Q: How can a nanobody grip a surface of helix and loop where greasy side chains lie among charged and polar ones?

A: It has to cover the nonpolar parts without leaving polar groups buried and unpaired. That is the problem on this target, a tail terminator from Paraburkholderia. All structures and binding effects discussed here are computed, and none is measured.

Q: These are the sequences, numbered sequentially along each chain rather than by an antibody scheme.

Target: MTTPFDDVLDAFEQAARSVPGFNGHAWVEREEKIDREEMPAALILPGEMVPVDLGGDTTAMNFIVKVLVFIGGERPSRRFYPLAADLHQELTWNVALQRLLAELPAPAMGEAEYDNHDGFTGIFQIRYALRLPVERSNISQPA

Starting nanobody: DVQLVESGGGLVQPGGSLRLSCAASESDFSSYSWAWYRQGPGEQRELVAVINSYGSTNYADSVKGRFTISRDNAKNMVYLLMSNLRPEDTAVYYCNRGPRGPWGQGTQVTVSS

Structure prediction before any mutation:
């Protein structure tokens, strides 16, 4: 059995791979450089984890998941927003996430970064602040 | 502790319309996404529509183009406008900010000729 955090990351990967615009180019913690031919692509990274108290028998974790969207070529910001909307729809209706999360996923957009060393690339960050209910005696399991 | 009161359900003919309301006793209402779920006879509760804190909406495929979710942050209210209702929309409708309770009593929608 994987940890609930691994299950969340896997669900993000599955949801991103279901977005047609990514054409299956989505990975958790991929180390290899993302090739131009693989763009648009999504890179899913774990972020901060902070315990919080929900009261009663349950403790929760605030878990940040970062999605980096790589878009090469012209007008990457214009092509980003439809991809982000499609991703959010896939995450919202993802069955595994519905079973894991205490609250519906809510995105916050980070600033875009642009790189022009190997052709023009936009890198867009989406931050998901998630709440996972876990038992106080076993942080590795969902409540 | 959130309390949820759903209302506005009823008996309606196919093709008809209803507007559901949800009053939420949540001090931080505006910061959450809110959703409508429904549970038909003998079925599991399913997500129908979502509205995030910025007002963006998402819908189940079965209701796209027929249902509209909205929110009023000043009144802590969530709404579901249902149009062109079908018999398969018959269910108890619930509002919530996530897939795990607590749940309100719900409001029954029955679509029957």
């Amino acid at each position: 059995m994987t940890t609930p955090f691994d299950d969340v990351l896997d669900a993000f990967e599955q949801a991103a791979r279901s977005v047609p615009g990514f054409n299956g180019h989505a990975w958790v913690e991929r180390e290899e450089k993302i090739d131009r031919e693989e763009m648009p692509a999504a890179l899913i990274l774990p972020g901060e984890m902070v315990p919080v108290d929900l009261g009663g028998d349950t403790t929760a974790m605030n878990f940040i998941v970062k999605v980096l969207v790589f878009i090469g070529g012209e007008r990457p910001s214009r092509r980003f927003y439809p991809l982000a909307a499609d991703l959010h729809q896939e995450l919202t209706w993802n069955v595994a996430l519905q079973r894991l999360l205490a609250e519906l996923p809510a995105p916050a957009m980070g600033e875009a970064e642009y790189d022009n060393h190997d052709g023009f690339t936009g890198i867009f960050q989406i931050r998901y602040a998630l709440r996972l209910p876990v038992e106080r005696s076993n942080i590795s399991q969902p409540a | 502790d959130v309390q949820l009161v759903e209302s506005g359900g009823g008996l309606v003919q196919p093709g008809g319309s209803l507007r559901l309301s949800c009053a939420a006793s949540e001090s931080d209402f505006s910061s959450y996404s809110w959703a409508w779920y429904r549970q038909g006879p003998g079925e599991q509760r399913e997500l129908v529509a979502v509205i995030n804190s910025y007002g963006s909406t998402n819908y189940a495929d079965s209701v796209k183009g027929r249902f509209t979710i909205s929110r009023d942050n000043a009144k802590n209210m969530v709404y579901l406008l249902m149009s062109n209702l079908r018999p398969e929309d018959t269910a108890v409708y619930y509002c919530n900010r996530g897939p795990r309770g607590p749940w309100g009593q719900g409001t029954q929608v029955t679509v029957s000729s």

The first variant swaps binder Gly98 to Val and Pro99 to Asn, in the CDR3 loop. What happens?

A: The starting design has no reliable pose, so neither old residue has known contacts. Predicted affinity is lower. The variant also lacks a pose, leaving no contacts to explain why, and the start remains the working design.

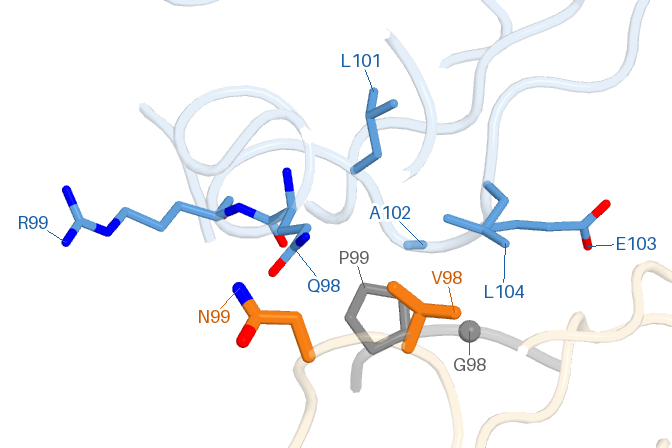
Gly98 to Val and Pro99 to Asn near target Gln98, Arg99 and Leu101 through Leu104, with old side chains gray, new ones orange and target residues blue. In every panel, a dashed line is a polar contact in that particular model; a bond that most other predictions lack is treated as absent in the text.

Q: What about binder Tyr54 to Pro in CDR2, with Gly101 to Ser in CDR3?

A: Again there are no earlier contacts to go by. The pair is predicted to boost binding and joins the working design. A pose emerges, with Ser101 hydrogen-bonding to the backbone of target Ala102. Pro54 has no stable contact but may stiffen its loop; either swap could be responsible.

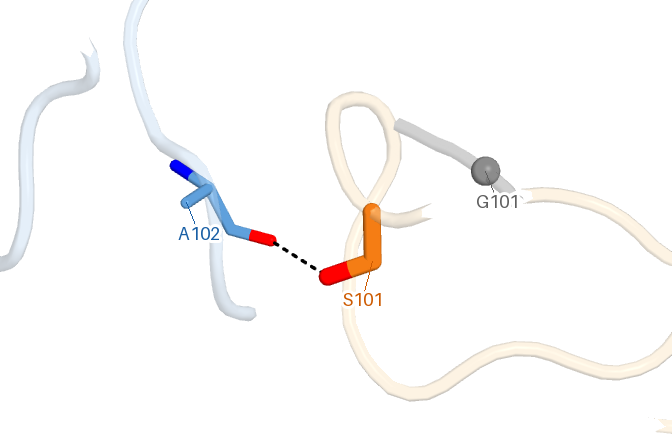
Gly101 to Ser beside target Ala102.

Q: And binder Asn58 to Trp, with Arg100 to Gln?

A: Asn58, in CDR2, rests against target Trp93. Arg100 lies against target Arg99, Leu100, Leu101 and Pro133, and hydrogen-bonds to the backbones of target Leu100 and Ala143. The variant is strongly disfavored by the calculation and has no dependable pose. Trp may be too bulky, or Gln may cover too little.

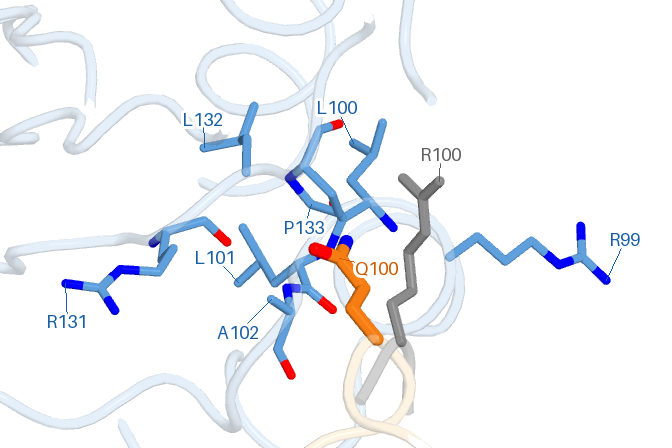
Arg100 to Gln, overlaid on the earlier pose, near target Arg99 through Ala102 and Pro133.

Q: Suppose binder Arg97 goes to Trp and Gly98 to Ile.

A: In CDR3, Arg97 forms a main-chain hydrogen bond with target Leu104, while Gly98 grazes target Ala102, Glu103 and Leu104. Predicted affinity is far lower, and the pose is lost. Two bulky hydrophobic residues may keep the backbones apart.

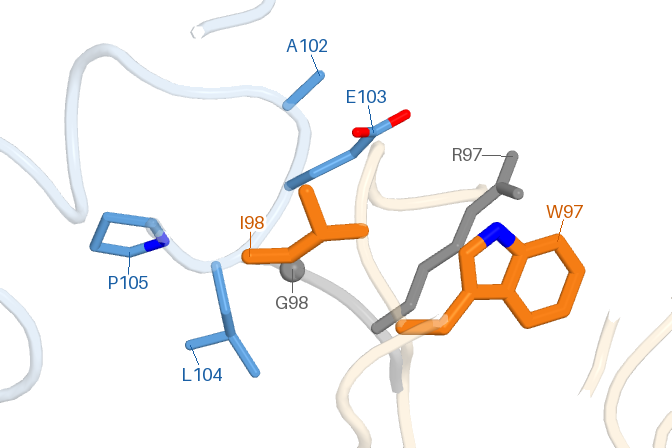
Arg97 to Trp and Gly98 to Ile, overlaid on the earlier pose, near target Ala102 through Pro105.

Q: How about binder Asn58 to Leu, Pro99 to Arg and Arg100 to Leu?

A: Asn58 touches target Trp93, Pro99 touches target Gln98, and Arg100 lies on the patch around target Pro133. The trio is predicted to be advantageous and is carried forward.

Binder Leu58 reaches target His88, Thr92 and Trp93. Binder Arg99 hydrogen-bonds to the backbones of target Gln98 and Arg99, and binder Leu100 meets target Ala102 and Pro133. Binder Tyr59 gains a backbone hydrogen bond to target Gln89, while binder Arg97 and Ser101 lose their bonds to the target backbone. Better nonpolar packing is a plausible reason, though no swap is isolated.

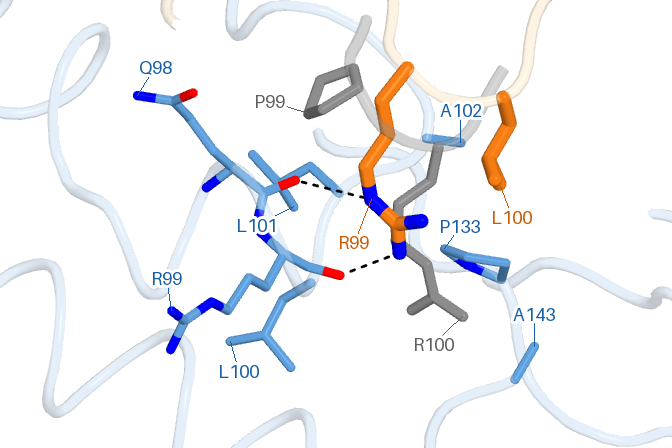
Pro99 to Arg and Arg100 to Leu near target Gln98 through Ala102, Pro133 and Ala143.

Q: What does binder Tyr59 to Met do?

A: This CDR2 residue bonds to target Gln89 through its backbone. The swap is predicted to diminish binding sharply, and no clear pose remains. Met has the same backbone atoms, so the ring may be needed to hold them in position.

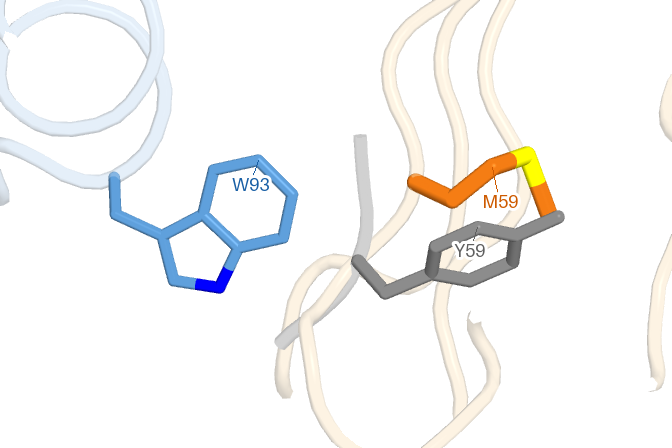
Tyr59 to Met near target Trp93.

Q: And binder Arg99 to His, with Leu100 to Arg?

A: Arg99 bonds to the backbones of target Gln98 and Arg99; Leu100 sits against target Ala102 and Pro133. The pair is predicted to be highly damaging, with no credible pose. His may miss those bonds, and Arg puts charge back on a largely nonpolar patch.

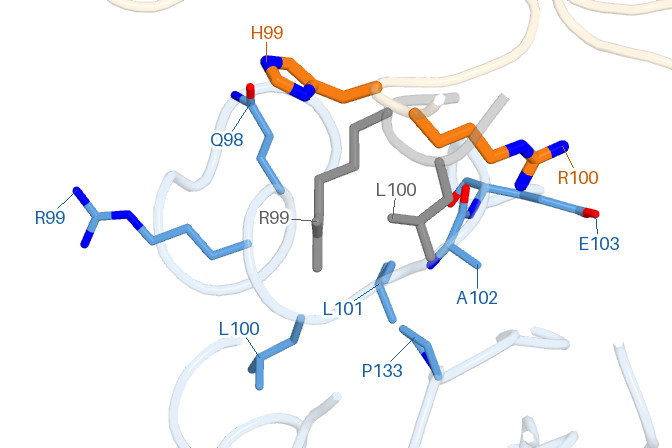
Arg99 to His and Leu100 to Arg, overlaid on the earlier pose, near target Gln98 through Glu103 and Pro133.

Q: What if binder Ser101 returns to Gly?

A: Ser101 now has no lasting target contact. Predicted affinity is higher, so Gly enters the working design. It makes no stable contact either, but binder Arg97 regains its main-chain bond with target Leu104. Binder Arg99 hydrogen-bonds to target Gln98, though it sits near the like charge of target Arg99. Glycine's flexibility may let CDR3 settle better.

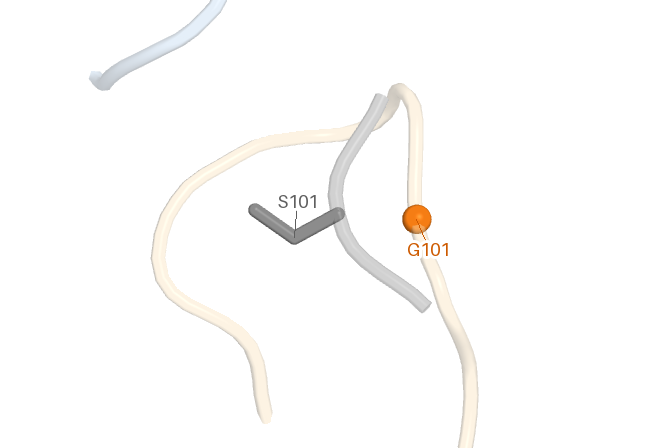
Ser101 to Gly, with the old binder overlaid on the new pose and no target residue close enough to draw.

Q: Take binder Ser33 to Phe, Trp34 to Gln and Arg97 to Tyr.

A: All three meet target Leu104: in CDR1, Ser33 presses against it and Trp34 brushes it, while Arg97 bonds to its backbone. The calculation heavily disfavors this variant and finds no convincing pose. New rings may crowd the site, or losing Trp34 may unsettle the nanobody's fold.

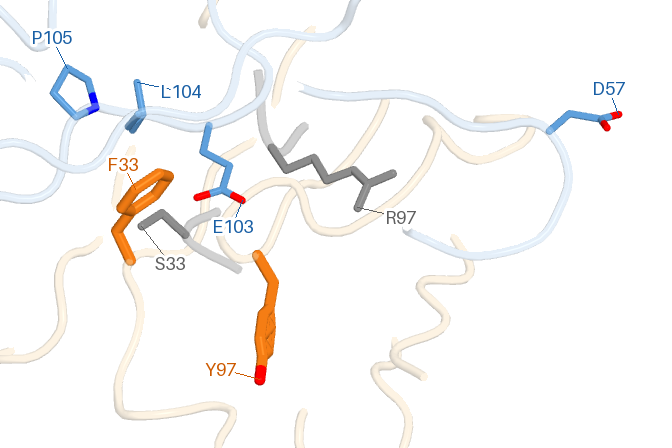
Ser33 to Phe and Arg97 to Tyr near target Asp57, Glu103, Leu104 and Pro105.

Q: What about binder Asp28 to Ser in CDR1, with Pro54 to Gly?

A: Neither has a stable target contact. Predicted affinity is much lower. The replacements also lack stable contacts, but binder Tyr32 leaves target Glu103, and binder Leu100 shifts from target Arg99 toward Ala102. A looser CDR2 might be the cause; the contacts don't settle it.

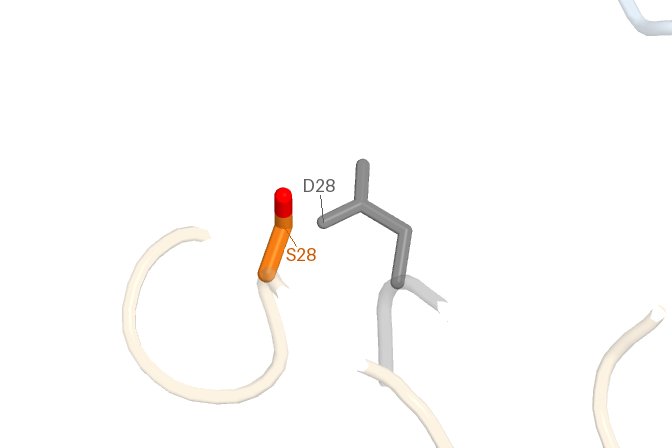
Asp28 to Ser, with no target residue close enough to draw.

Q: And binder Asp28 to Ser, with Asn52 to Ser in CDR2?

A: Neither old residue engages the target consistently. The pair is predicted to be tolerated, with about the same affinity, and is not adopted. Neither serine finds a steady partner. Since Ser28 is harmless here, Gly54 is the likelier cause of the previous drop.

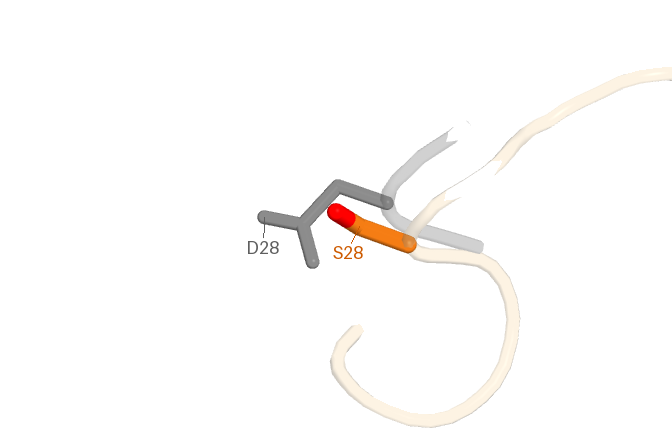
Asp28 to Ser, again with no target residue near enough to show.

Q: Suppose binder Trp34 goes to Asp, Arg99 to Lys and Leu100 to Tyr.

A: Trp34 skims target Leu104, Arg99 bonds to target Gln98, and Leu100 nestles against target Arg99, Leu101 and Pro133. Together the swaps are predicted to diminish binding greatly, and the pose disappears. Asp may disturb the fold or Tyr overfill the patch, but the effects can't be separated.

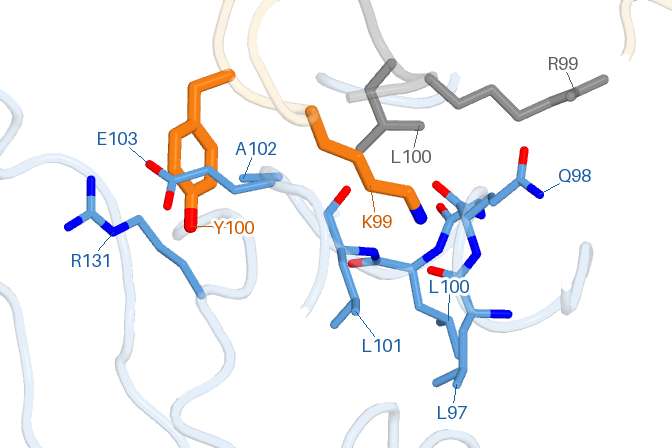
Arg99 to Lys and Leu100 to Tyr, overlaid on the earlier pose, near target Leu97 through Glu103 and Arg131.

Q: What does binder Arg99 to Lys do alone?

A: Arg99 touches and hydrogen-bonds to target Gln98, close to target Arg99. The swap is predicted to be severely damaging. Lys bonds to the backbones of target Arg99 and Ala102, and binder Arg97 gains a salt bridge with target Glu103, but the Gln98 contact is gone. That loss may outweigh the new bonds.

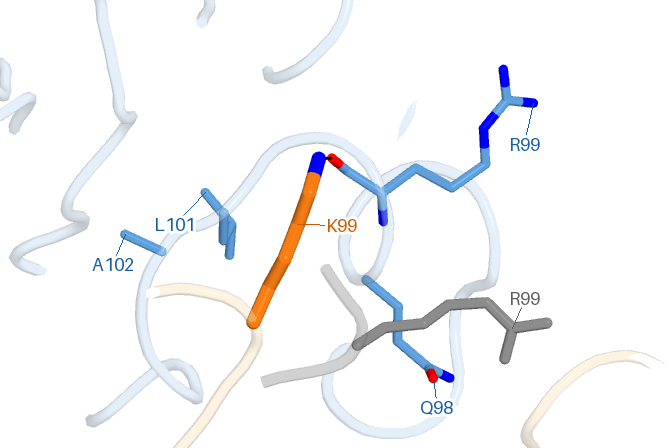
Arg99 to Lys near target Gln98, Arg99, Leu101 and Ala102.

Q: And binder Tyr32 to Ser, with Arg99 to Ser?

A: Tyr32, in CDR1, leans on target Glu103, and Arg99 holds target Gln98 beside a like charge. This variant is favored by the calculation and becomes the working design. Ser32 has no stable contact, Ser99 keeps the packing and hydrogen bond with target Gln98, and binder Leu100 adds target Ala102. Keeping that bond without the repulsion probably helps, though Ser32 may contribute.

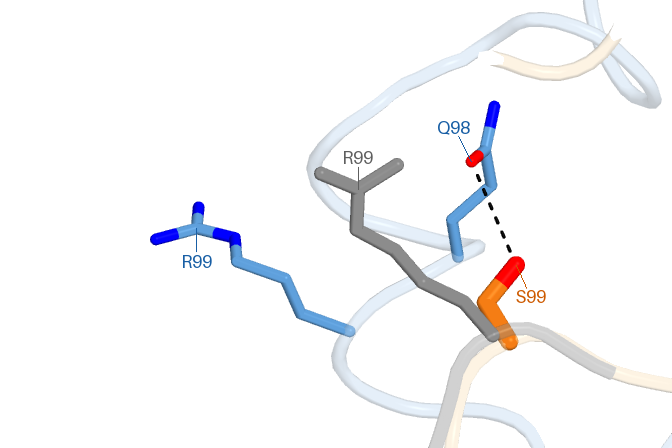
Arg99 to Ser beside target Gln98 and Arg99.

Q: How about binder Ser99 to Thr, with Leu100 to Tyr?

A: Ser99 bonds to target Gln98, and Leu100 fits against target Arg99, Leu101, Ala102 and Pro133. Predicted affinity is far lower, with no reliable pose. Thr keeps a hydroxyl, which points to Tyr's bulk, although Thr's branching could also interfere.

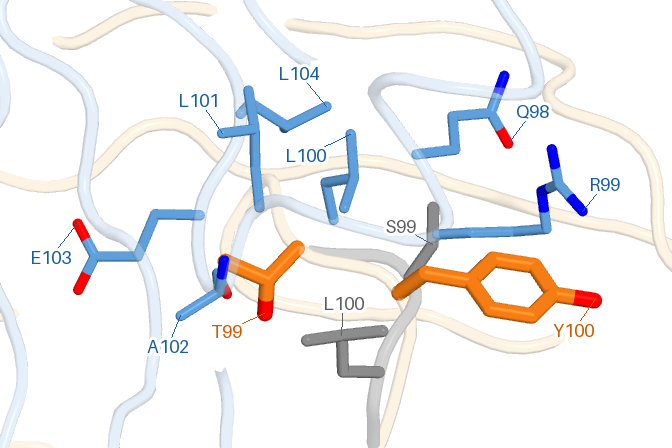
Ser99 to Thr and Leu100 to Tyr, overlaid on the earlier pose, near target Gln98 through Leu104.

Q: Or binder Ser99 to Tyr, with Leu100 to Arg?

A: The old residues have those same contacts. This pair is strongly disfavored by the calculation, and the pose is again lost. Both replacements are larger, and Arg brings positive charge toward target Arg99; either could dislodge the loop.

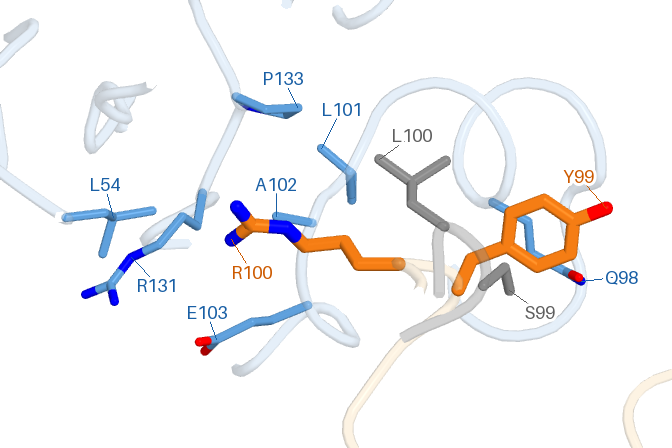
Ser99 to Tyr and Leu100 to Arg, overlaid on the earlier pose, near target Gln98, Leu101, Ala102, Arg131 and Pro133.

Q: What about binder Leu58 to Gly, with Arg97 to Thr?

A: Leu58 covers target His88, Gln89, Thr92 and Trp93. Arg97 has a salt bridge with target Glu103 and its main-chain bond with target Leu104. The swaps are predicted to be very damaging, leaving no clear pose. Gly offers no side chain for packing and Thr no charge, so both losses may matter.

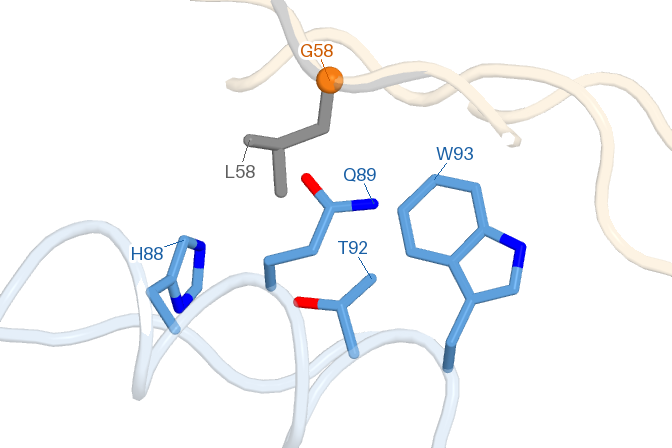
Leu58 to Gly, overlaid on the earlier pose, near target His88, Gln89, Thr92 and Trp93.

Q: Which design comes out best overall?

A: The working design, which differs from the start by Tyr32 to Ser, Tyr54 to Pro, Asn58 to Leu, Pro99 to Ser and Arg100 to Leu. Its predicted affinity is far higher, and its interface is modelled with confidence.

Final nanobody: DVQLVESGGGLVQPGGSLRLSCAASESDFSSSSWAWYRQGPGEQRELVAVINSPGSTLYADSVKGRFTISRDNAKNMVYLLMSNLRPEDTAVYYCNRGSLGPWGQGTQVTVSS

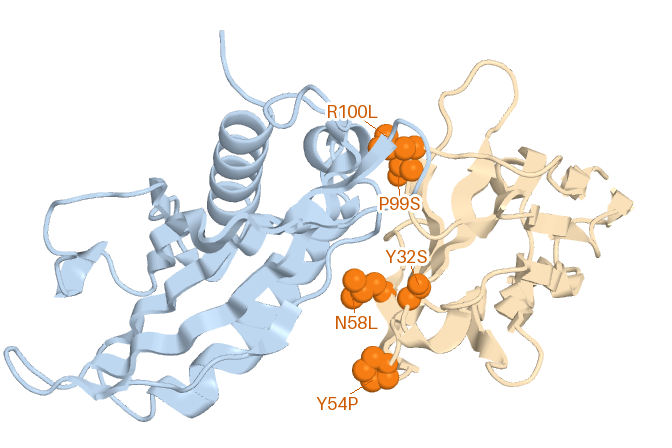
The final complex, with the target pale blue, the binder pale orange and side chains that differ from the start as orange spheres.

Q: What does this target want from a binder?

A: The predictions favor nonpolar cover for the helix around target Trp93, supplied by binder Leu47, Val50, Leu58 and Ala60, with binder Tyr59 bonding to target Gln89 through its backbone. Along the neighboring stretch, they favor a small polar residue at binder position 99 for target Gln98, and a medium aliphatic one at 100 for the patch around target Pro133. Binder Arg97 pairs with target Glu103 and the backbone of target Leu104, whose other neighbors include binder Ser33 and Val50. Binder Pro54 and Gly101 seem to help through loop shape.

The calculation disfavors Met at binder position 59 and Lys at 99, each as a lone swap. On the weaker evidence of combined swaps, it also argues against Trp or Gly at binder position 58, rings at 97, 99 or 100, Val or Ile at 98, and replacing Trp34.